The target is a DUF3846 domain-containing protein from Peptoniphilus.

Target sequence: MKVLKVLEGGLLEIKNIPESLKASQEEVGGLIDIIEINDKIDLVVNDEFLLNGSEPTLFLNNNLIVCGDCFFMNQNGDLTEEQINYLFRKMRRLKNGILVWIGNV

Starting minibinder sequence: MSSILKYLLKRIAKKLSGYGDGGDDVQEDMKKIEKIVETYYDPAFEKLFSAVEDDDASDEEIDELGEQLLEAFKEILKRARKLIKKLA

Predicted complex (target, then binder):
């Protein structure tokens, strides 16, 4: 499945990963949690991200700071080019590398 | 309840599941964290997101607001880690 990965340092990577729980866990470095972004897009995060020592990566507009690597995924299949462009349009990079996502939650 | 409080409570509840009663001390520490969230963290988040959506705010202003938000975040995490350590 095609995903948009957010890495520490504010890097964005369009990549294909297997459709498996194990592959998702490998991308975030542990057990996962899922934050619904909208009715079609989820954010997959490490379920211990606040306290596992990872650096902040993403500010969400529901007053949540995500830490460590995470990724946006389509709830049904691959992220489309329109969804990727939407996600890019709704992000602003801070000087320190952290991304601010201003899309609707 | 703020999303950060939900995630912190999830972690703290996991630690408490084996211990019966962290009682009044745990509740006091959580109230202090909630006060920091309400007084500093949530308002800093609102200021940052308003500035980013306004398009008129400078990059320097937005970066400063981001740093103010991170200061509140670090204080919340510092207190949360202390609380969790007490439960160990």
């Amino acid at each position: 499945m095609k995903v948009l990965k957010v890495l520490e340092g504010g890097l964005l990577e369009i990549k294909n990963i297997p459709e498996s729980l194990k592959a998702s866990q490998e991308e975030v470095g542990g057990l996962i949690d899922i934050i619904e972004i909208n009715d079609k897009i989820d954010l997959v995060v490490n379920d211990e991200f606040l306290l596992n020592g990872s650096e902040p990566t993403l500010f969400l507009n529901n007053n949540l700071i995500v830490c460590g690597d995470c990724f946006f995924m389509n709830q049904n299949g691959d992220l489309t080019e329109e969804q990727i462009n939407y996600l890019f349009r709704k992000m602003r990079r801070l000087k320190n590398g952290i991304l601010v996502w201003i899309g609707n939650v | 309840m703020s999303s950060i409080l939900k995630y912190l409570l999830k972690r703290i509840a996991k630690k408490l599941s084996g211990y019966g009663d962290g009682g009044d001390d745990v509740q006091e520490d959580m109230k202090k964290i909630e006060k920091i969230v309400e007084t500093y963290y949530d308002p800093a988040f609102e200021k940052l997101f308003s500035a980013v959506e306004d398009d008129d705010a400078s990059d320097e202003e937005i970066d400063e607001l981001g740093e103010q938000l991170l200061e509140a975040f670090k204080e919340i995490l510092k207190r949360a880690r202390k609380l969790i350590k007490k439960l160990a």

All structures and binding effects described here are computed predictions, and none has been measured.

Step 1 makes Asp42→Leu in the binder's helix 2, and the variant is predicted to perform on par with the starting design. A hydrogen bond to target Asn63 gives way to packing against the same residue, apparently an even trade. The starting design remains the reference, meaning the best design so far, on which each step builds.

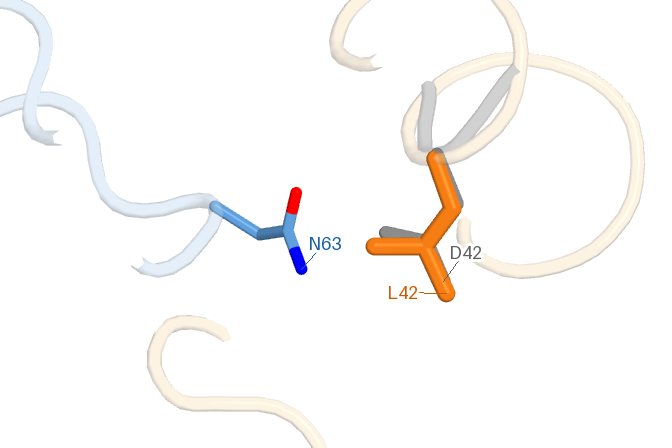
Asp42→Leu beside target Asn63, with the old side chain in gray, the new one in orange and the target in blue. Here and below, any dashes link polar atoms that lie close in one sampled model; the text counts only contacts that most of the models share.

Step 2, Asp59→Gly/Leu77→Ile in helix 3, gives a stronger predicted binder than the reference. Position 59 loses its salt bridge to target Arg92, Ile77 stays against target Leu50, and binder Ile84 now reaches target Leu51. Better seating on these leucines may outweigh the polar contacts lost here and in helix 1, though neither substitution is tested alone. Both are carried forward.

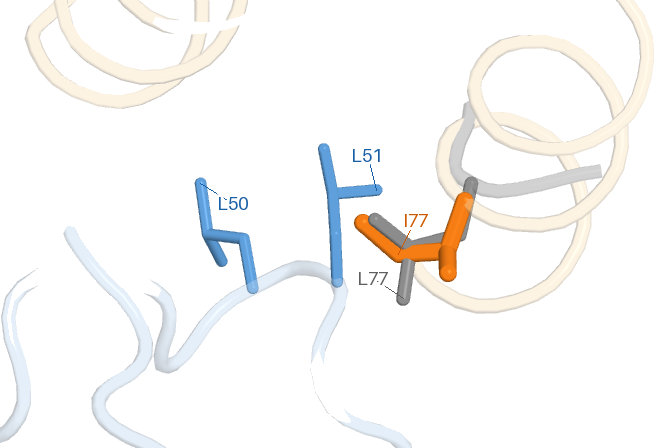
Leu77→Ile with target Leu50 and Leu51.

In step 3, Tyr7→Thr/Phe49→Met, the modelled association with the target is weaker than in the reference. In helix 2, binder Phe49 touches target Phe59, Leu60, Asn61, Val100 and Ile102, whereas methionine keeps only Val100. In helix 1, position 7 trades target Phe49 and Leu64 for Leu50. Losing either ring could be responsible.

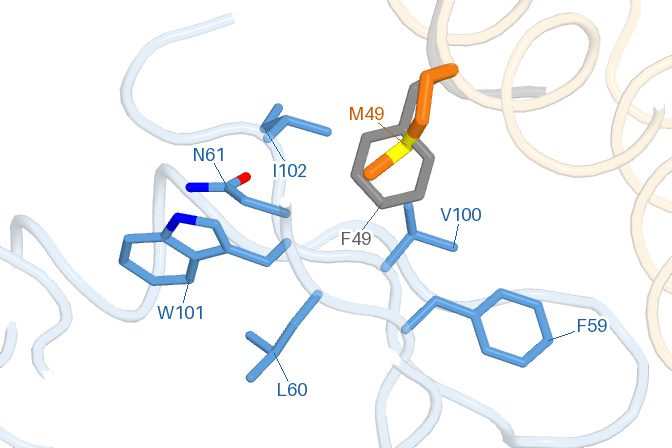
Phe49→Met among target Phe59, Leu60, Asn61, Val100 and Ile102.

Following Phe49→Met/Glu67→Gln in step 4, predicted affinity decreases. Methionine again holds only target Val100, and position 67 in helix 3 loses its hydrogen bond to target Asn96. The repeated loss of packing suggests that methionine replaces the ring poorly, although a second substitution accompanies it both times.

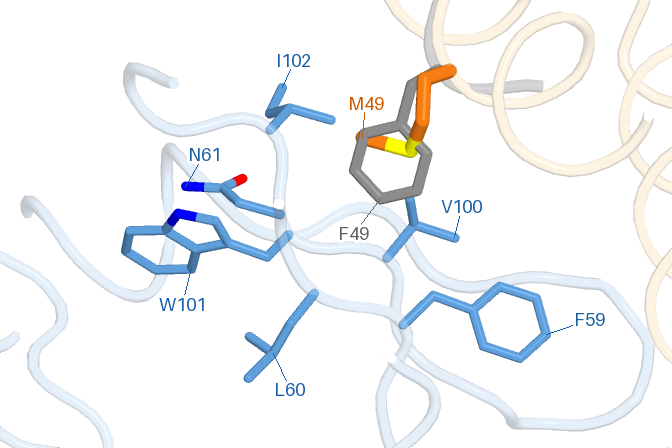
Phe49→Met with target Phe59 to Asn61 and Val100 to Ile102.

Once Leu8→Ser is made in step 5, the binder is expected to grip the target more loosely than the reference does. This helix 1 leucine rests against target Leu50 and Leu51, which serine hardly reaches. A small polar group probably leaves that greasy patch poorly covered.

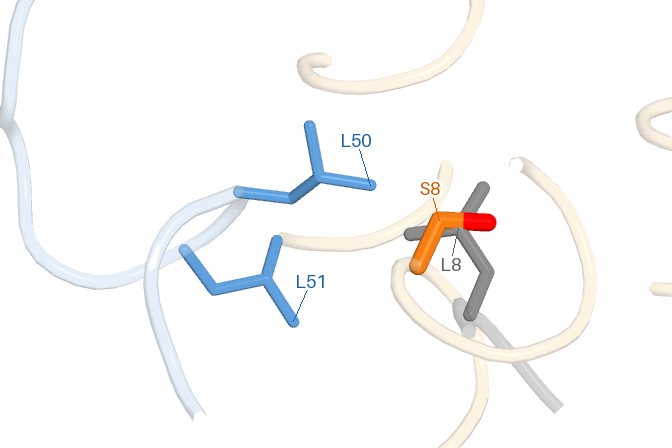
Leu8→Ser opposite target Leu50 and Leu51.

For Tyr41→His in step 6, computed affinity declines sharply. From helix 2, tyrosine lies against target Asn63 and Ile65 and hydrogen-bonds to their backbone. Histidine only grazes them, presumably because it is too short to place a polar group where the tyrosine hydroxyl sits.

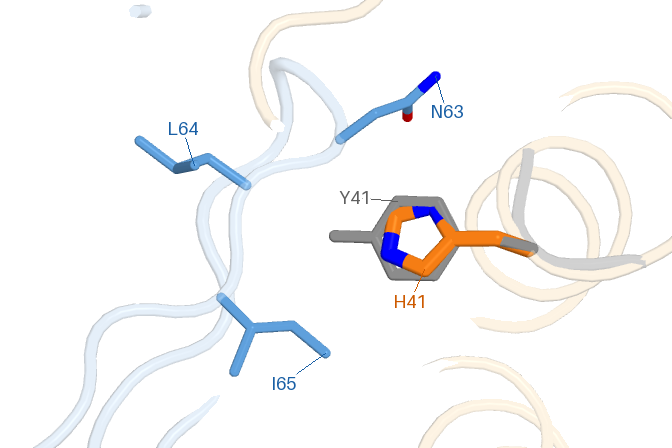
Tyr41→His beside target Asn63, Leu64 and Ile65.

Step 7, Phe45→Ser/Glu53→Leu in helix 2, is predicted to perform worse than the reference. Phe45 spans target Phe59, Leu60, Asn63 and Leu64, while serine retains only Asn63, to which it hydrogen-bonds. Position 53 touches target Ile102 either way, so the missing ring is the likelier cause.

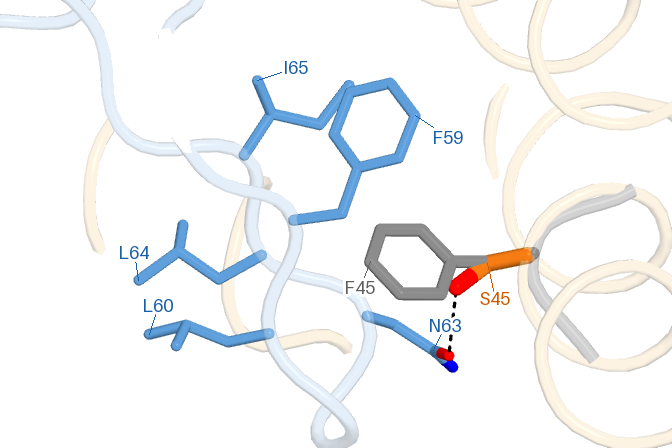
Phe45→Ser with target Phe59, Leu60, Asn63, Leu64 and Ile65.

Step 8, Leu48→Ile/Leu69→Tyr in helices 2 and 3, yields a binder modelled as about equally effective. Both positions keep target Phe59, and Tyr69 also keeps target Ile65 and adds a hydrogen bond to Asn63. However, binder Phe45 shifts from target Phe59 and Leu60 to Asn61 and Asn62, which may cancel any gain. The reference is unchanged.

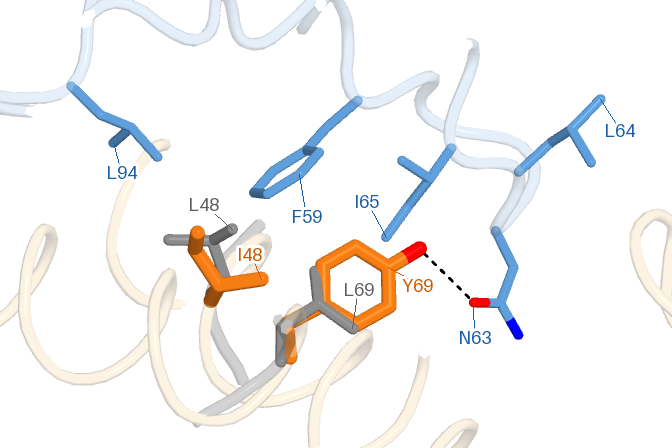
Leu48→Ile/Leu69→Tyr near target Phe59, Asn63 and Ile65.

With Tyr7→Phe in step 9, predicted binding is about as strong as in the reference. The ring still meets target Phe49 and Leu64 and now also touches Asp33 and Ile35. The hydroxyl seems dispensable here, but the substitution is not kept.

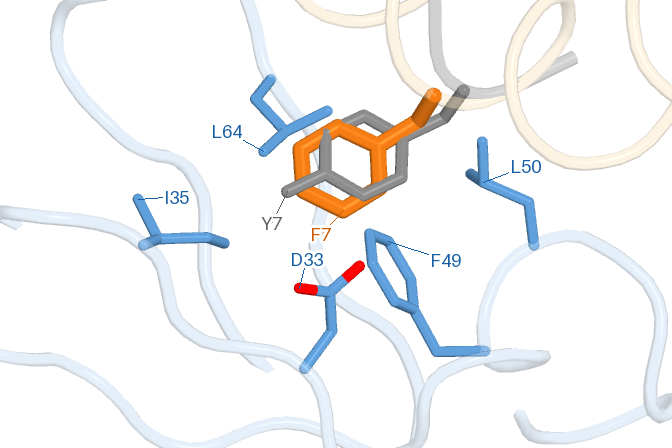
Tyr7→Phe among target Asp33, Ile35, Phe49 and Leu64.

After Phe45→Leu in step 10, predicted affinity decreases steeply. Leucine touches only target Asn63, giving up Phe59, Leu60 and Leu64, and binder Asp42, Phe49 and Leu70 lose contacts too. This lone substitution suggests that hydrophobicity is not enough at position 45, and that the site needs the breadth of the ring.

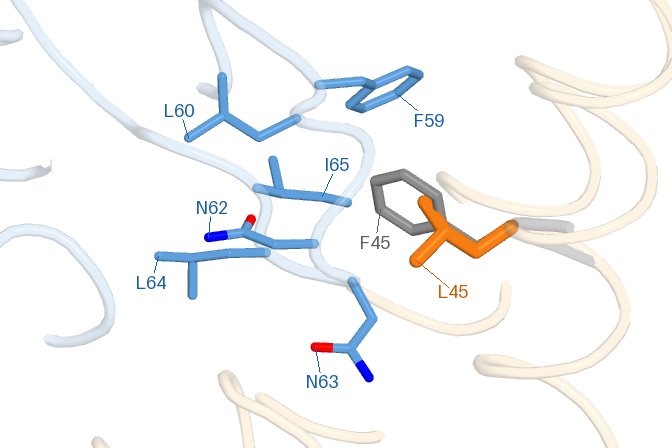
Phe45→Leu with target Phe59, Leu60, Asn63 and Leu64.

Step 11 introduces Tyr7→Asn, and the binder is expected to hold the target more loosely. Asparagine keeps target Phe49 and picks up Leu50 but loses Leu64, while new polar contacts form between helix 1 and target Asp47. Since phenylalanine is tolerated and threonine also loses Leu64, a ring that reaches this target residue appears to matter.

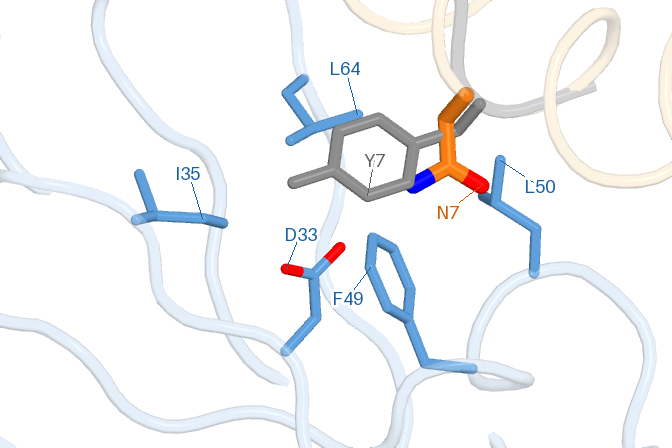
Tyr7→Asn near target Phe49, Leu50 and Leu64.

For Leu48→Phe/Phe49→His in step 12, modelled affinity declines greatly. Phe48 adds target Leu94 and Val100, but His49 retains only target Asn61, and binder Phe45 leaves target Phe59 and Leu64. A more polar ring at 49, crowding from 48, or both could be disturbing the hydrophobic center of the interface.

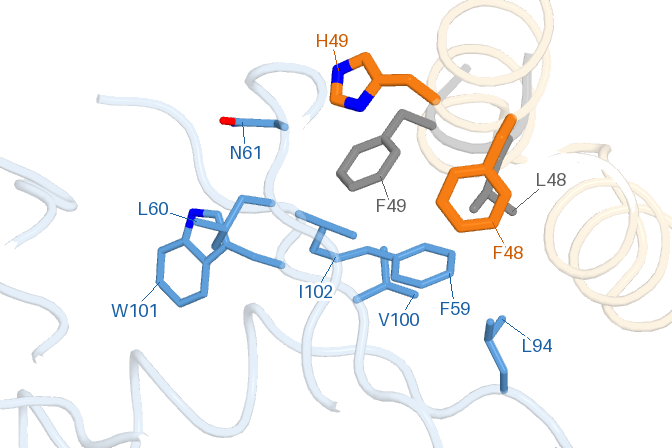
Leu48→Phe/Phe49→His with target Phe59, Asn61, Leu94 and Val100.

Step 13, Arg11→Gln in helix 1, is predicted to perform better than the reference. Arginine touches target Leu51 and forms a salt bridge with Glu48. Glutamine gives up the bridge but nestles against target Asp47, Glu48, Leu50 and Leu51, hydrogen-bonding to the backbone of target Phe49 and Leu50. Binder Lys14 also gains a salt bridge to target Asp47. The shorter amide, able to both donate and accept hydrogen bonds, seems to fit this loop better. This variant becomes the reference.

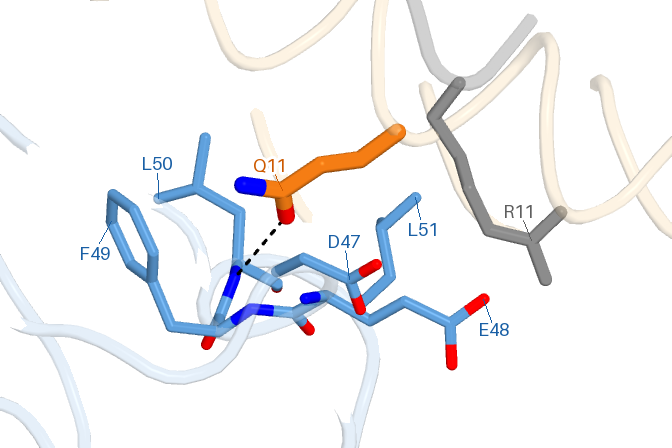
Arg11→Gln against the target loop from Asp47 to Leu51.

Step 14, Leu48→Tyr/Gly66→Ala, gives a far weaker predicted binder. Tyr48 extends beyond target Phe59 to Leu94 and Val100, and Ala66 in helix 3 also meets Leu94, but binder Tyr41 loses its hydrogen bond to the backbone of target Ile65. Added bulk may push the binder out of position, though the two substitutions cannot be separated.

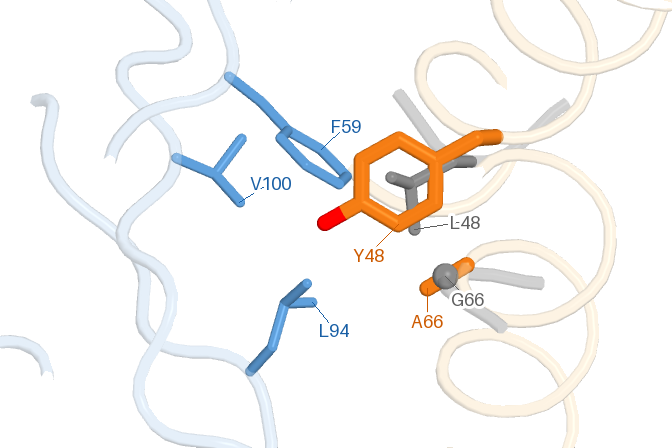
Leu48→Tyr/Gly66→Ala beside target Phe59, Leu94 and Val100.

In step 15, Glu53→Gln/Arg81→Leu, computed binding is about as strong as in the reference. Position 53 stays on target Ile102, and Leu81 in helix 3 settles against target Leu51, which arginine only brushes. Contacts lost by binder Ile4 and Val52 may offset this. Neither substitution is kept.

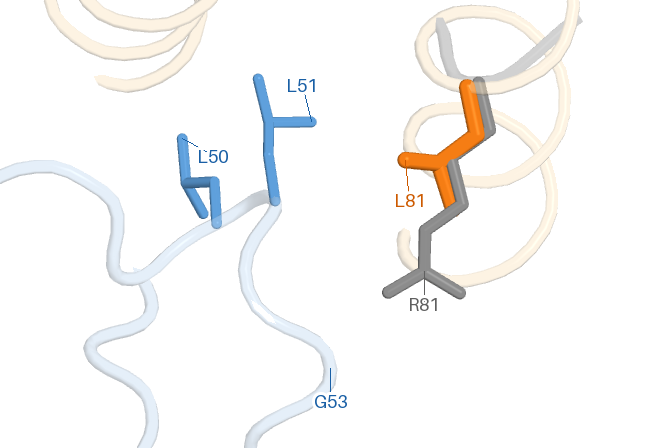
Arg81→Leu near target Leu50, Leu51 and Gly53.

Following Val52→Asp in step 16, predicted affinity falls by a wide margin. This helix 2 valine lies against target Arg92 and Ile102. Aspartate forms a salt bridge with Arg92 but loses the packing, and binder Phe49 parts from target Phe59. The bridge probably cannot repay the cost of placing a charge beside a hydrophobic patch.

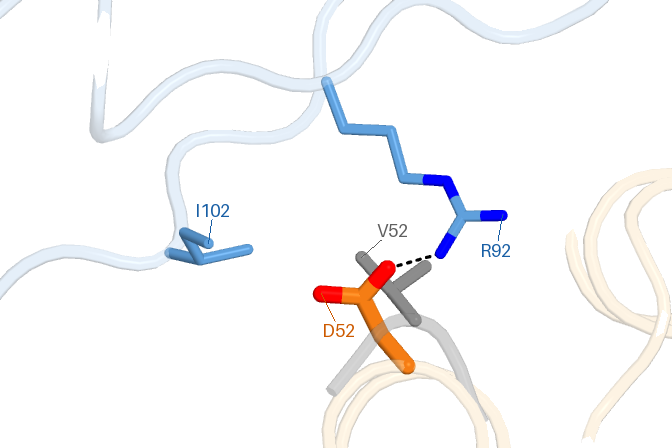
Val52→Asp with target Arg92 and Ile102.

Once Lys15→Arg is made in step 17, the binder is expected to grip about as tightly as before. This helix 1 position keeps its salt bridge to target Glu48 and its contact with Leu51, and adds a hydrogen bond to the Leu51 backbone. The contacts do not explain why this brings no gain, and the reference stands.

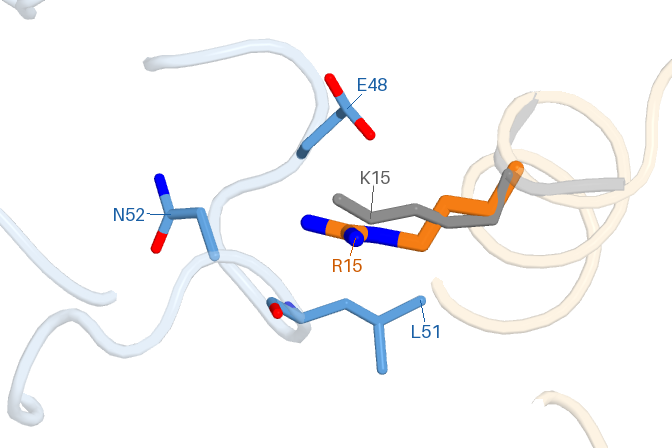
Lys15→Arg beside target Glu48, Leu51 and Asn52.

For Ser3→Thr/Glu53→Gln in step 18, predicted affinity holds steady. Thr3 in helix 1 preserves the hydrogen bond to the backbone of target Asn62 and adds contact with Leu64, while Gln53 remains on target Ile102. Both appear to do much the same job as the residues they replace, and neither is kept.

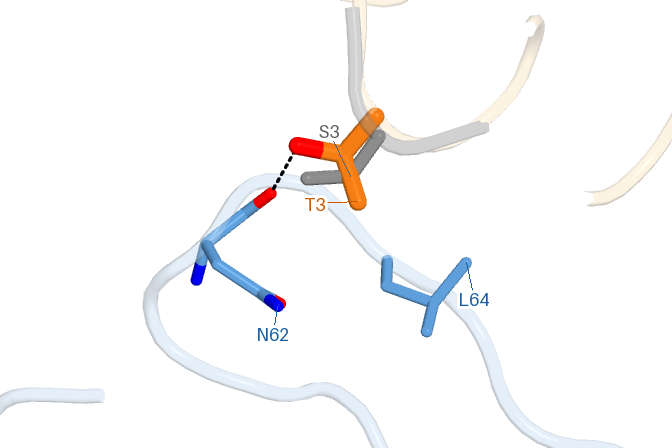
Ser3→Thr with target Asn62 and Leu64.

The best design overall comes from step 13 and carries Arg11→Gln/Asp59→Gly/Leu77→Ile. It is predicted to bind far better than the starting design, and its interface is modelled with confidence.

Final sequence: MSSILKYLLKQIAKKLSGYGDGGDDVQEDMKKIEKIVETYYDPAFEKLFSAVEDDDASGEEIDELGEQLLEAFKEIIKRARKLIKKLA

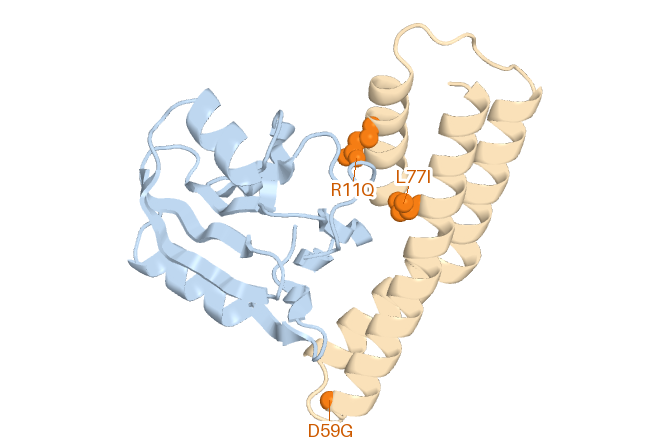
The final complex, with the target in pale blue, the binder in pale orange and the side chains that differ from the start as orange spheres.

The predictions favor a binder that lays an aromatic face across the target's strands. That means Phe45 and Phe49 over target Phe59 and Leu60, and Tyr41 reaching the backbone of target Asn63 and Ile65. Around these, the models favor modest aliphatic side chains at binder positions 48 and 52, with Leu69, Leu70 and Phe73 completing the hydrophobic surface. Near the target loop from Asp47 to Leu51, they favor tyrosine or phenylalanine at binder position 7, leucine at 8 and a glutamine at 11 that hydrogen-bonds to the loop's backbone. Ile77 is favored as a pair with Gly59, while binder positions 3, 15, 42, 53 and 81 tolerate some variation.

The predictions argue against smaller or more polar replacements at binder positions 7, 8, 41, 45 and probably 49, against a negative charge at 52, and tentatively against an aromatic ring at 48. Against this target, close hydrophobic packing and well-placed hydrogen bonds to the backbone appear to count for more than salt bridges.